# Shaping a minibinder against ribosomal protein bL9

The binder covers one face of a long helix in the bacterial large ribosomal subunit protein bL9, together with neighbouring strands and a loop. Along this helix, leucine, alanine and methionine lie among charged side chains.

Target sequence: MEVILIQYVDNLGAANEVVNVKNGYARNYLIPRKLAVENNGSNKKQLEERLKQARKKEAAMLAEINSVIAKLKEGPLKLGAKTGTSGKIFGSVTTLQLSRAIREQKGYEIDRKKIHISDEIKELGTYKATIDFGSGHATEVDFEVVAE

Starting minibinder, 64 residues: GPSPELIQLYKQAKGKYADLRREYREARRRGEDTKMVREMLKIYRAIVVYYKNEVREAMEAAAQ

This is the structural model for those sequences.
């Protein structure tokens, strides 16, 4: 008899897993204790809908990330910095400044903790930052440090 | 038996799930936001189980 597990059952399987068991085990133990349901056409269709919804949610999350990446790449972010007489910047360029620039210039709220700057920025110019959206999705973005 | 395409989908889903688990552990260790990776883990857990069921069904049908 095929059953769909509702929850983890030790030595049997995980939630939503289809397993084949003896009829008596299913009818007298698993089903009465709400550990499983019969794998009938209705319950099988519900499993298929769960996969469809999981794929749809994944596609929507990826589409949102890719849209943000595309917007970030349309043109470089610009950050203002004060400069001294030598052309070197006064102070530092921070991930907080980048987070604010992304909000103001691109319209997205990105946590500064997701932004990484590997270079020590001492002069005006073009630099790269990495934004790590998580789940294997990261991008490099260009930004310009310009005179205020 | 299960088609090569189905076996590949199952292996890919398992691989992605394993990668997401590593990413989750790393994010927790660094104190980083885990919301997105937790959502992806839920998604890939469902996908892995679904393909496991499909592979099992195909193997049982071939054995009849």
């Amino acid at each position: 008899m095929e059953v769909i597990l509702i929850q983890y059952v030790d030595n049997l399987g995980a939630a939503n897993e289809v397993v084949n068991v003896k009829n008596g085990y299913a009818r007298n133990y698993l089903i009465p204790r709400k550990l499983a349901v019969e794998n009938n056409g209705s319950n099988k269709k519900q499993l298929e809908e769960r996969l469809k919804q999981a794929r749809k949610k994944e596609a929507a999350m990826l589409a949102e990330i890719n849209s943000v990446i595309a917007k970030l790449k349309e043109g470089p972010l610009k950050l203002g910095a004060k400069t001294g007489t030598s052309g070197k910047i006064f102070g530092s360029v921070t991930t907080l400044q980048l987070s604010r620039a992304i909000r103001e210039q691109k319209g997205y709220e990105i946590d500064r903790k997701k932004i990484h700057i590997s270079d020590e920025i001492k002069e005006l110019g073009t630099y790269k930052a990495t934004i790590d959206f998580g789940s294997g999705h990261a991008t490099e973005v260009d930004f310009e440090v310009v005179a205020e | 038996g299960p088609s090569p395409e189905l076996i590949q989908l199952y292996k890919q889903a398992k691989g992605k799930y394993a990668d997401l688990r590593r990413e989750y552990r790393e994010a927790r260790r660094r104190g980083e936001d885990t919301k997105m990776v937790r959502e992806m883990l839920k998604i890939y857990r469902a996908i892995v189980v679904y393909y496991k069921n499909e592979v099992r069904e195909a193997m049982e049908a071939a054995a009849q």

All structures here are computed, and each mutation's effect is inferred from a predicted interface rather than measured.

The binder's second helix makes most of the contacts. Each variant is compared with the working design, the best sequence so far, and only improvements are carried forward.

## 1. Arginine 56 to tyrosine

Set the arginine 56 to tyrosine variant against the starting design: it is predicted to bind tighter, and is kept. Late in the second helix, arginine rests against target Val18 and Val19, whereas tyrosine touches only Val18. Binder Glu54 loses an unfavourable approach to target Glu48, but binder Glu57 acquires one to target Glu2, leaving the gain without a clear explanation.

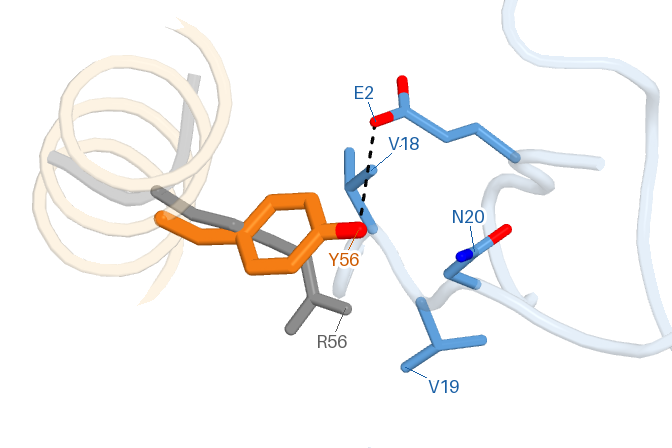
Arginine 56 (gray) to tyrosine (orange), with target Glu2, Val18, Val19 and Asn20 (blue). Each close-up shows one of several predicted models, with close polar atoms joined by dashes; some don't hold up in repeat predictions, and the text doesn't count them.

## 2. Glutamate 60 to arginine

With the working design as the baseline, glutamate 60 to arginine lowers predicted affinity. Near the end of the second helix, a like-charge encounter with target Glu2 becomes a salt bridge, and the backbone of binder Gly31 gains a hydrogen bond to target Lys113. Both look favourable, so neither explains the loss.

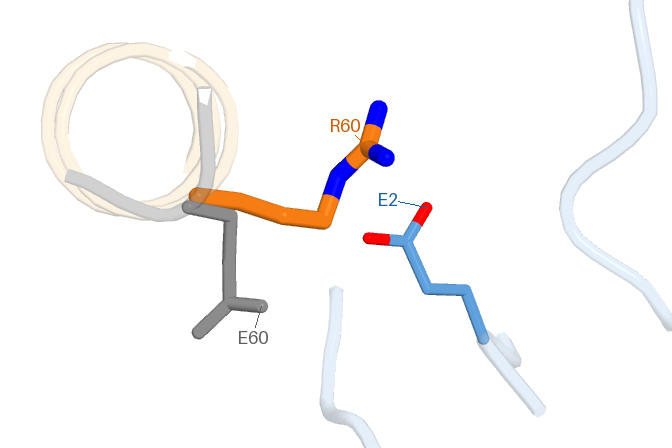
Glutamate 60 to arginine, with target Glu2.

## 3. Methionine 40 to arginine

Mutate methionine 40 to arginine and what you get is a large decline in modelled binding. Methionine, in the second helix, lies against target Glu58 and Met61, while arginine cannot be placed reliably. The site probably needs nonpolar packing and accommodates a charge poorly, even with a glutamate nearby.

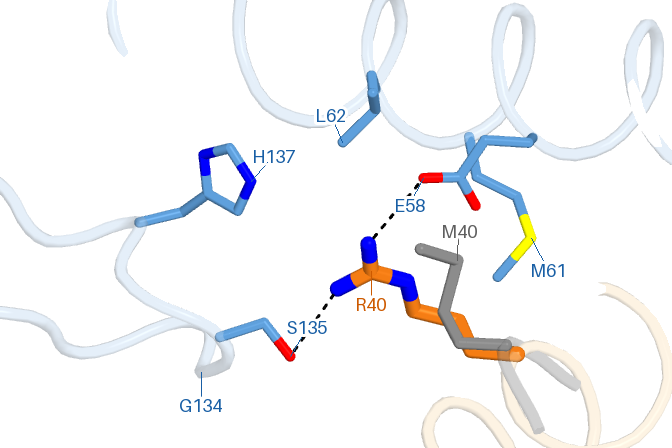
Methionine 40 to arginine, with target Glu58, Met61 and Leu62.

## 4. Valine 49 to phenylalanine

Predicted affinity after changing valine 49 to phenylalanine turns out lower. Both side chains reach from the second helix to target Asn16 and Glu17. However, binder Asn53 trades contact with target Glu17 for Leu47 and loses its hydrogen bonds to the target backbone at Asn16 and Val18. The bulky ring may disturb this polar anchor.

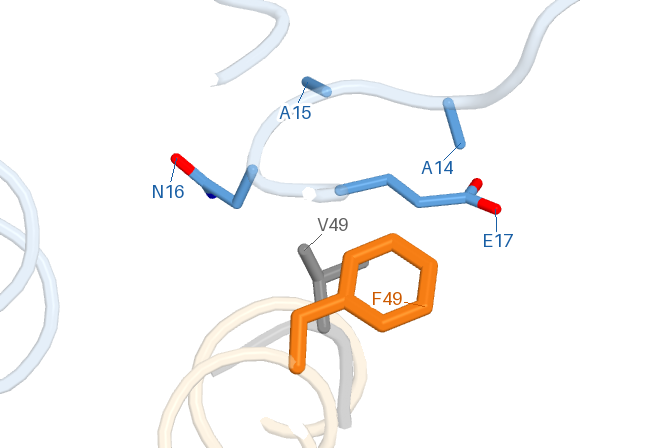
Valine 49 to phenylalanine, with target Ala15, Asn16 and Glu17.

## 5. Methionine 36 to phenylalanine

In silico, methionine 36 to phenylalanine should raise affinity, and it joins the working design. Early in the second helix, methionine touches only target Ile65, while the ring also reaches Met61, Gly134 and Ser135. Better filling of this largely nonpolar patch plausibly helps, as may a new hydrogen bond from the binder's Gly31 backbone to target Lys113.

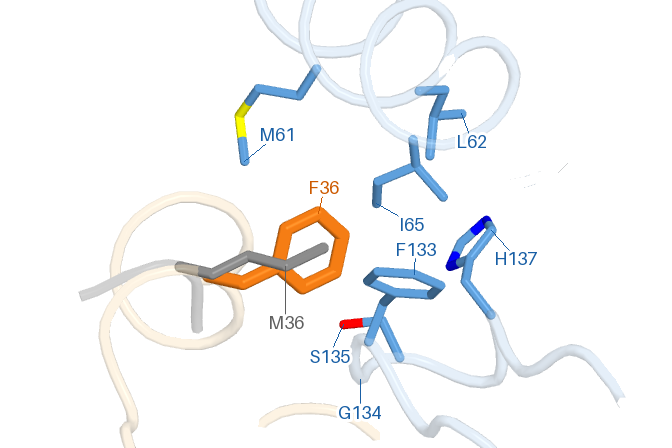
Methionine 36 to phenylalanine, with target Met61, Ile65, Gly134 and Ser135.

## 6. Glutamate 60 to lysine

So, the glutamate 60 to lysine variant versus the working design: the variant is predicted to bind more weakly. Lysine replaces the repulsion from target Glu2 with a salt bridge, but binder Glu57 loses its hydrogen bond to target Asn39. Salt bridges at an interface's edge compete with water, and this one may not repay that loss.

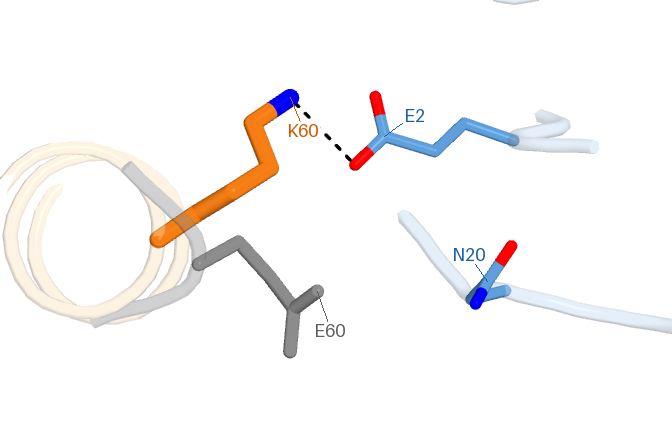
Glutamate 60 to lysine, with target Glu2 and Asn20.

## 7. Glutamate 60 to arginine, with Phe36

Against a working design that now carries Phe36, glutamate 60 to arginine keeps predicted affinity at baseline. Arginine again pairs with target Glu2, while binder Glu57 loses both its repulsion from Glu2 and its hydrogen bond to target Asn39. These changes may cancel. Notice that a mutation's outcome can depend on its background.

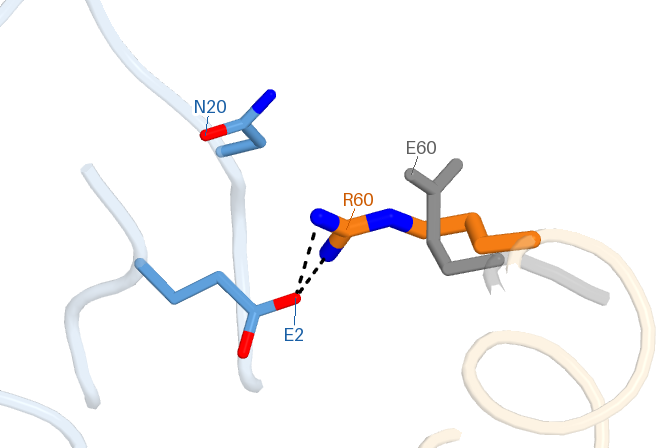
Glutamate 60 to arginine, with target Glu2 and Asn20.

## 8. Glutamate 57 to aspartate

Shorten glutamate 57 to aspartate and you get a decline in predicted binding. This second-helix residue keeps its salt bridge with target Lys44 and escapes Glu2, but no longer hydrogen-bonds to target Asn39. The bond from binder Gly31 to target Lys113 also disappears. Glutamate's extra reach seems useful.

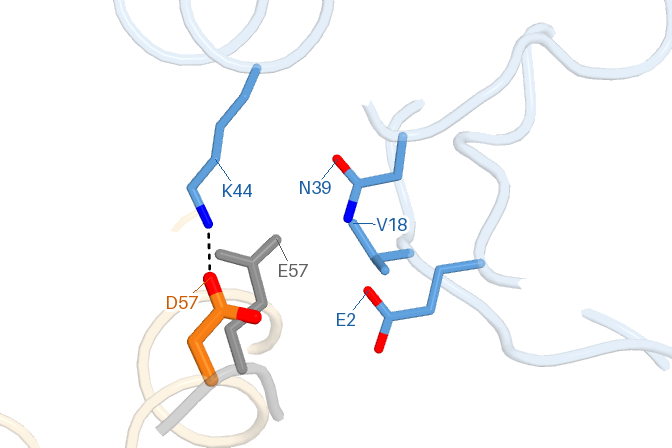
Glutamate 57 to aspartate, with target Glu2, Asn39 and Lys44.

## 9. Aspartate 33 to glutamate

Computed affinity following the mutation of aspartate 33 to glutamate is essentially unchanged. In the loop between the binder's helices, aspartate only grazes target Asp111 and Lys114. Glutamate makes a backbone hydrogen bond to Asp111, which apparently adds little.

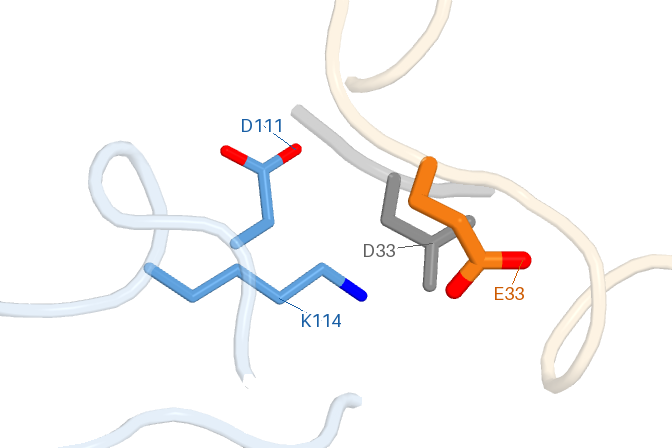
Aspartate 33 to glutamate, with target Asp111 and Lys114.

## 10. Glutamate 60 to glutamine

In silico, glutamate 60 to glutamine should not appreciably alter affinity. The neutral amide removes the like-charge pairing with target Glu2 and only brushes that residue, suggesting that the repulsion costs little.

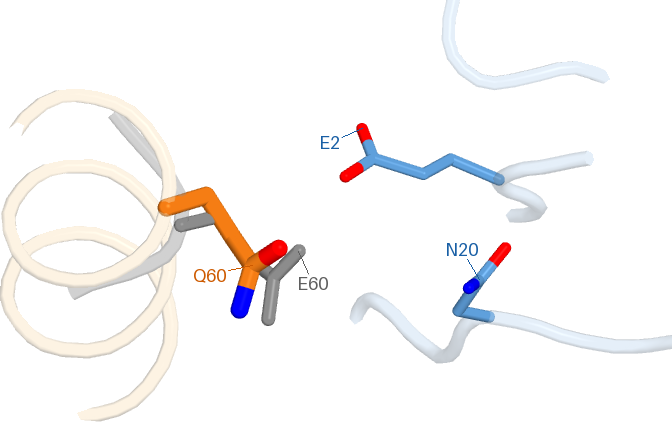
Glutamate 60 to glutamine, with target Glu2 and Asn20.

## 11. Alanine 46 to phenylalanine

Compare the alanine 46 to phenylalanine variant with the working design: it is predicted to bind tighter, and is carried forward. Midway along the second helix, alanine scarcely reaches target Ala54. Phenylalanine settles against target Asn16, Leu47, Arg50 and Leu51, probably filling vacant space and burying nonpolar surface.

Elsewhere, binder Glu32 gains a salt bridge to target Lys114, binder Tyr44 a hydrogen bond to target Arg55, and binder Ile47 contact with target Ala54. Binder Tyr56 leaves target Val18, and binder Glu60 no longer lies near target Glu2.

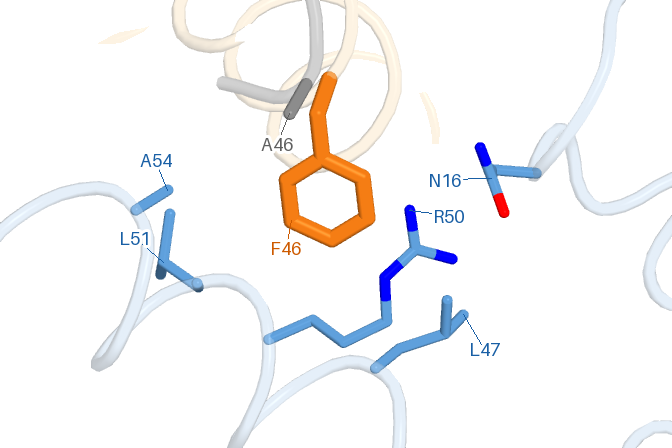
Alanine 46 to phenylalanine, with target Asn16, Leu47, Arg50 and Leu51.

## 12. Tyrosine 56 to arginine

Relative to the working design, reverting tyrosine 56 to arginine leaves predicted affinity at baseline. Tyrosine by now has no stable target contact. Arginine forms a salt bridge with target Glu2, touches Val18 and hydrogen-bonds to its backbone, but binder Glu60 again approaches Glu2. Tyrosine stays, though its earlier advantage seems to depend on context.

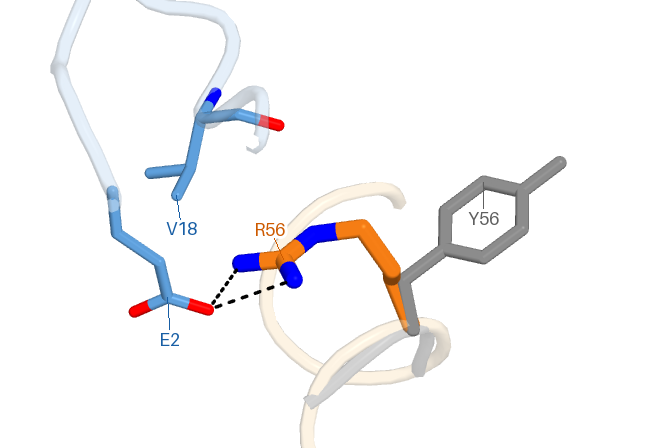
Tyrosine 56 to arginine, with target Glu2 and Val18.

## 13. Isoleucine 47 to tryptophan

Enlarge isoleucine 47 to tryptophan and modelled binding declines. From the middle of the second helix, isoleucine fits against target Leu51, Ala54 and Arg55. Tryptophan adds Glu58, but binder Tyr44 loses its bond to target Arg55, and the binder's loop loses links to target Asp111 and Lys114. The large ring may shift an already snug interface.

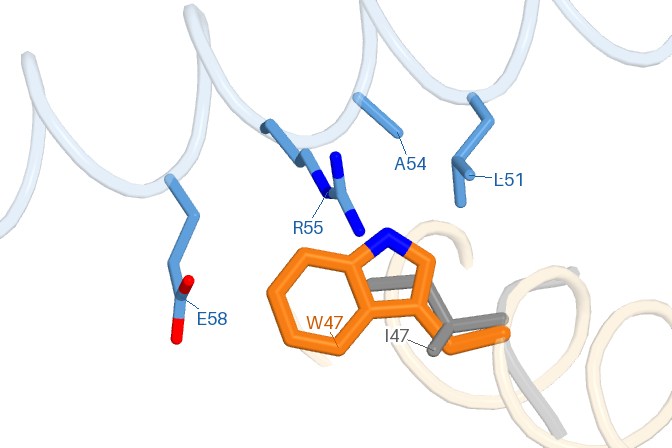
Isoleucine 47 to tryptophan, with target Leu51, Ala54, Arg55 and Glu58.

## 14. Glutamate 60 to arginine, with Phe46

With Phe46 present, predicted affinity after changing glutamate 60 to arginine turns out about the same. Glutamate has no lasting target contact here, whereas arginine pairs with target Glu2. Binder Tyr56 gains contacts with target Glu2 and Val18, and binder Ile47 loses target Ala54. Extra contacts need not bring a net gain.

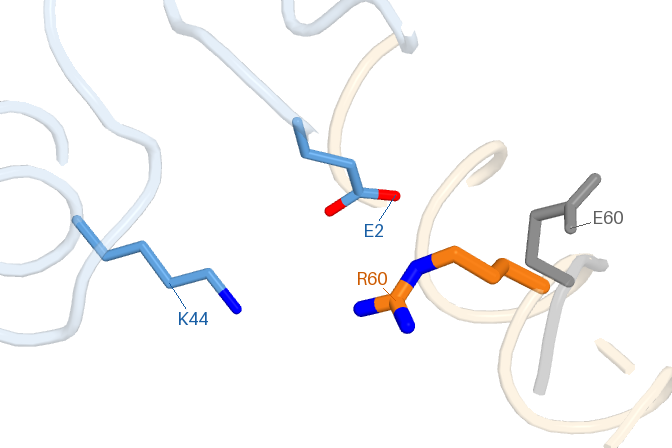
Glutamate 60 to arginine, with target Glu2 and Lys44.

## 15. Phenylalanine 46 to proline

In silico, phenylalanine 46 to proline should lower affinity sharply. Packing against target Asn16, Leu47, Arg50 and Leu51 gives way to a glancing contact with Ala54. Binder Met40 also loses target Glu58, and the binder's loop loses links to target Asp111 and Lys114. Proline lacks the backbone hydrogen that a helix needs, so distortion may compound the loss of the ring.

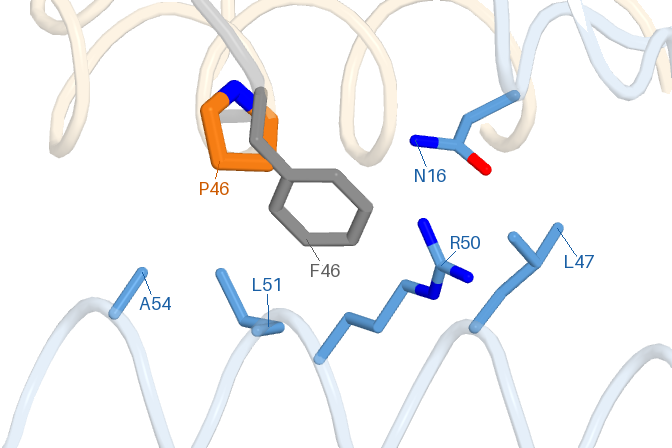
Phenylalanine 46 to proline, with target Asn16, Leu47, Arg50, Leu51 and Ala54.

## 16. Leucine 9 to lysine

The leucine 9 to lysine variant and the working design are predicted to bind about equally. Neither side chain, in the first helix, engages the target consistently. Binder Glu32 and Ile47 lose contacts with target Lys114 and Ala54, respectively, at no evident cost.

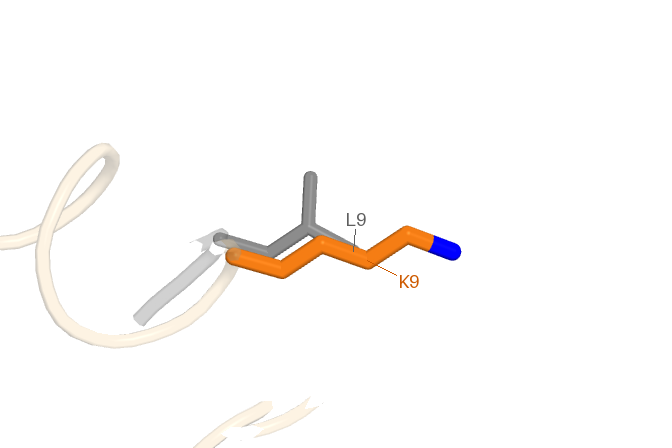
Leucine 9 to lysine, with no target residue close enough to draw.

## 17. Phenylalanine 36 to leucine

Taking the working design as the baseline, phenylalanine 36 to leucine holds computed affinity level. The ring now touches target Met61 and Ile65, while leucine retains only Met61. Binder Glu32 loses its bridge to target Lys114, and binder Lys52 its packing against target Glu17. A smaller hydrophobic residue apparently suffices in this background.

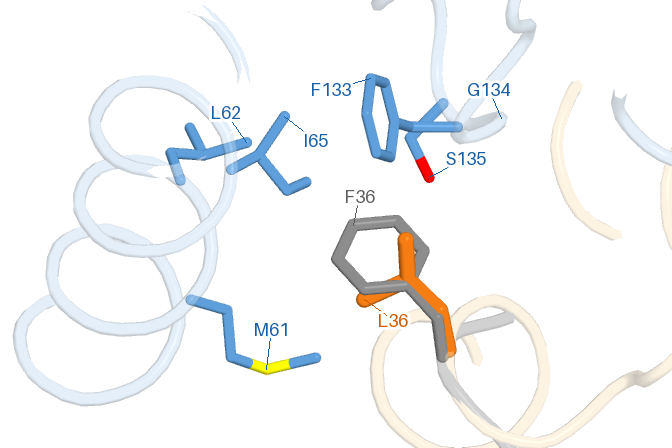
Phenylalanine 36 to leucine, with target Met61, Leu62 and Ile65.

## 18. Arginine 30 to lysine

Change arginine 30 to lysine and you get no real shift in predicted binding. Arginine, at the end of the first helix, just skims target Lys113, and lysine has no regular partner. Binder Asp33 gains packing against target Asp111 while binder Glu32 loses its bridge to target Lys114, apparently minor adjustments.

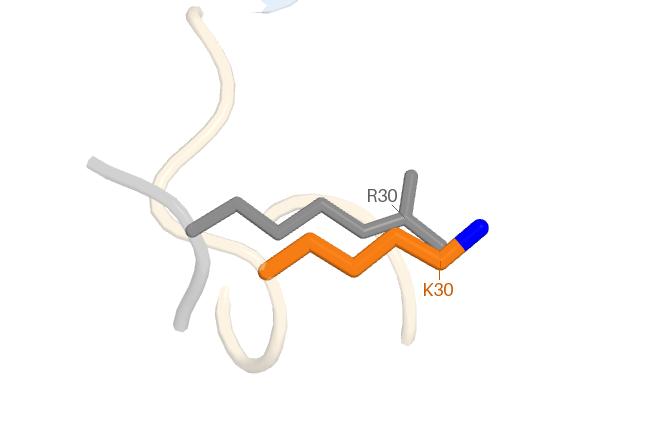
Arginine 30 to lysine, with no target residue close enough to draw.

## 19. Arginine 45 to glutamine

Expected affinity following the mutation of arginine 45 to glutamine is about the same. Although this position lies in the second helix, neither side chain holds a contact with the target, which probably explains the tolerance.

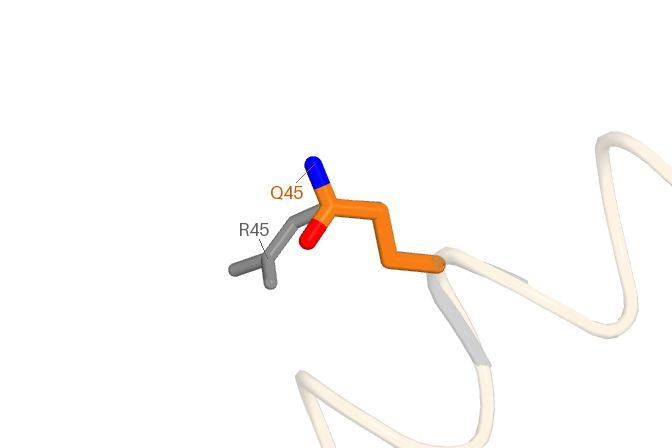
Arginine 45 to glutamine, with no target residue close enough to draw.

## What this target wants from a binder

The best design combines arginine 56 to tyrosine, methionine 36 to phenylalanine and alanine 46 to phenylalanine. It is predicted to bind far better than the start, with a confidently modelled interface.

Final sequence: GPSPELIQLYKQAKGKYADLRREYREARRRGEDTKFVREMLKIYRFIVVYYKNEVYEAMEAAAQ

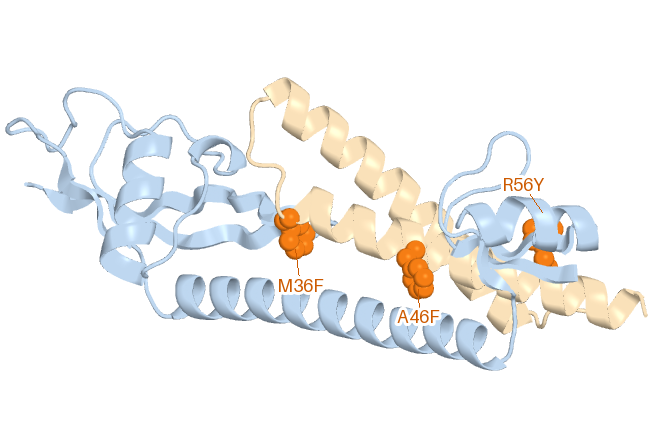
The final complex, with the target pale blue, the binder pale orange and the side chains that differ from the start as orange spheres.

The predictions favour a hydrophobic stripe along the binder's second helix, matching the target helix from Leu47 to Ile65. On the binder, that means phenylalanine or leucine at 36, methionine at 40, phenylalanine at 46 and isoleucine at 47, alongside the untested Ile43 and Tyr50.

Polar contacts border the stripe. Binder Asn53 bonds to the target backbone, apparently helped by a compact Val49, and glutamate is preferred to aspartate at 57, opposite target Lys44. Binder Glu39, Tyr44, Tyr51 and Lys52 add salt bridges or hydrogen bonds, though no variant tests them. Position 56 ultimately accepts tyrosine or arginine.

The predictions argue against arginine at 40, proline at 46 and bulky rings at 47 or 49, and they give no reward for a positive charge at 60 facing target Glu2. They favour adding nonpolar bulk where there appears to be room, while preserving the contacts that already fit.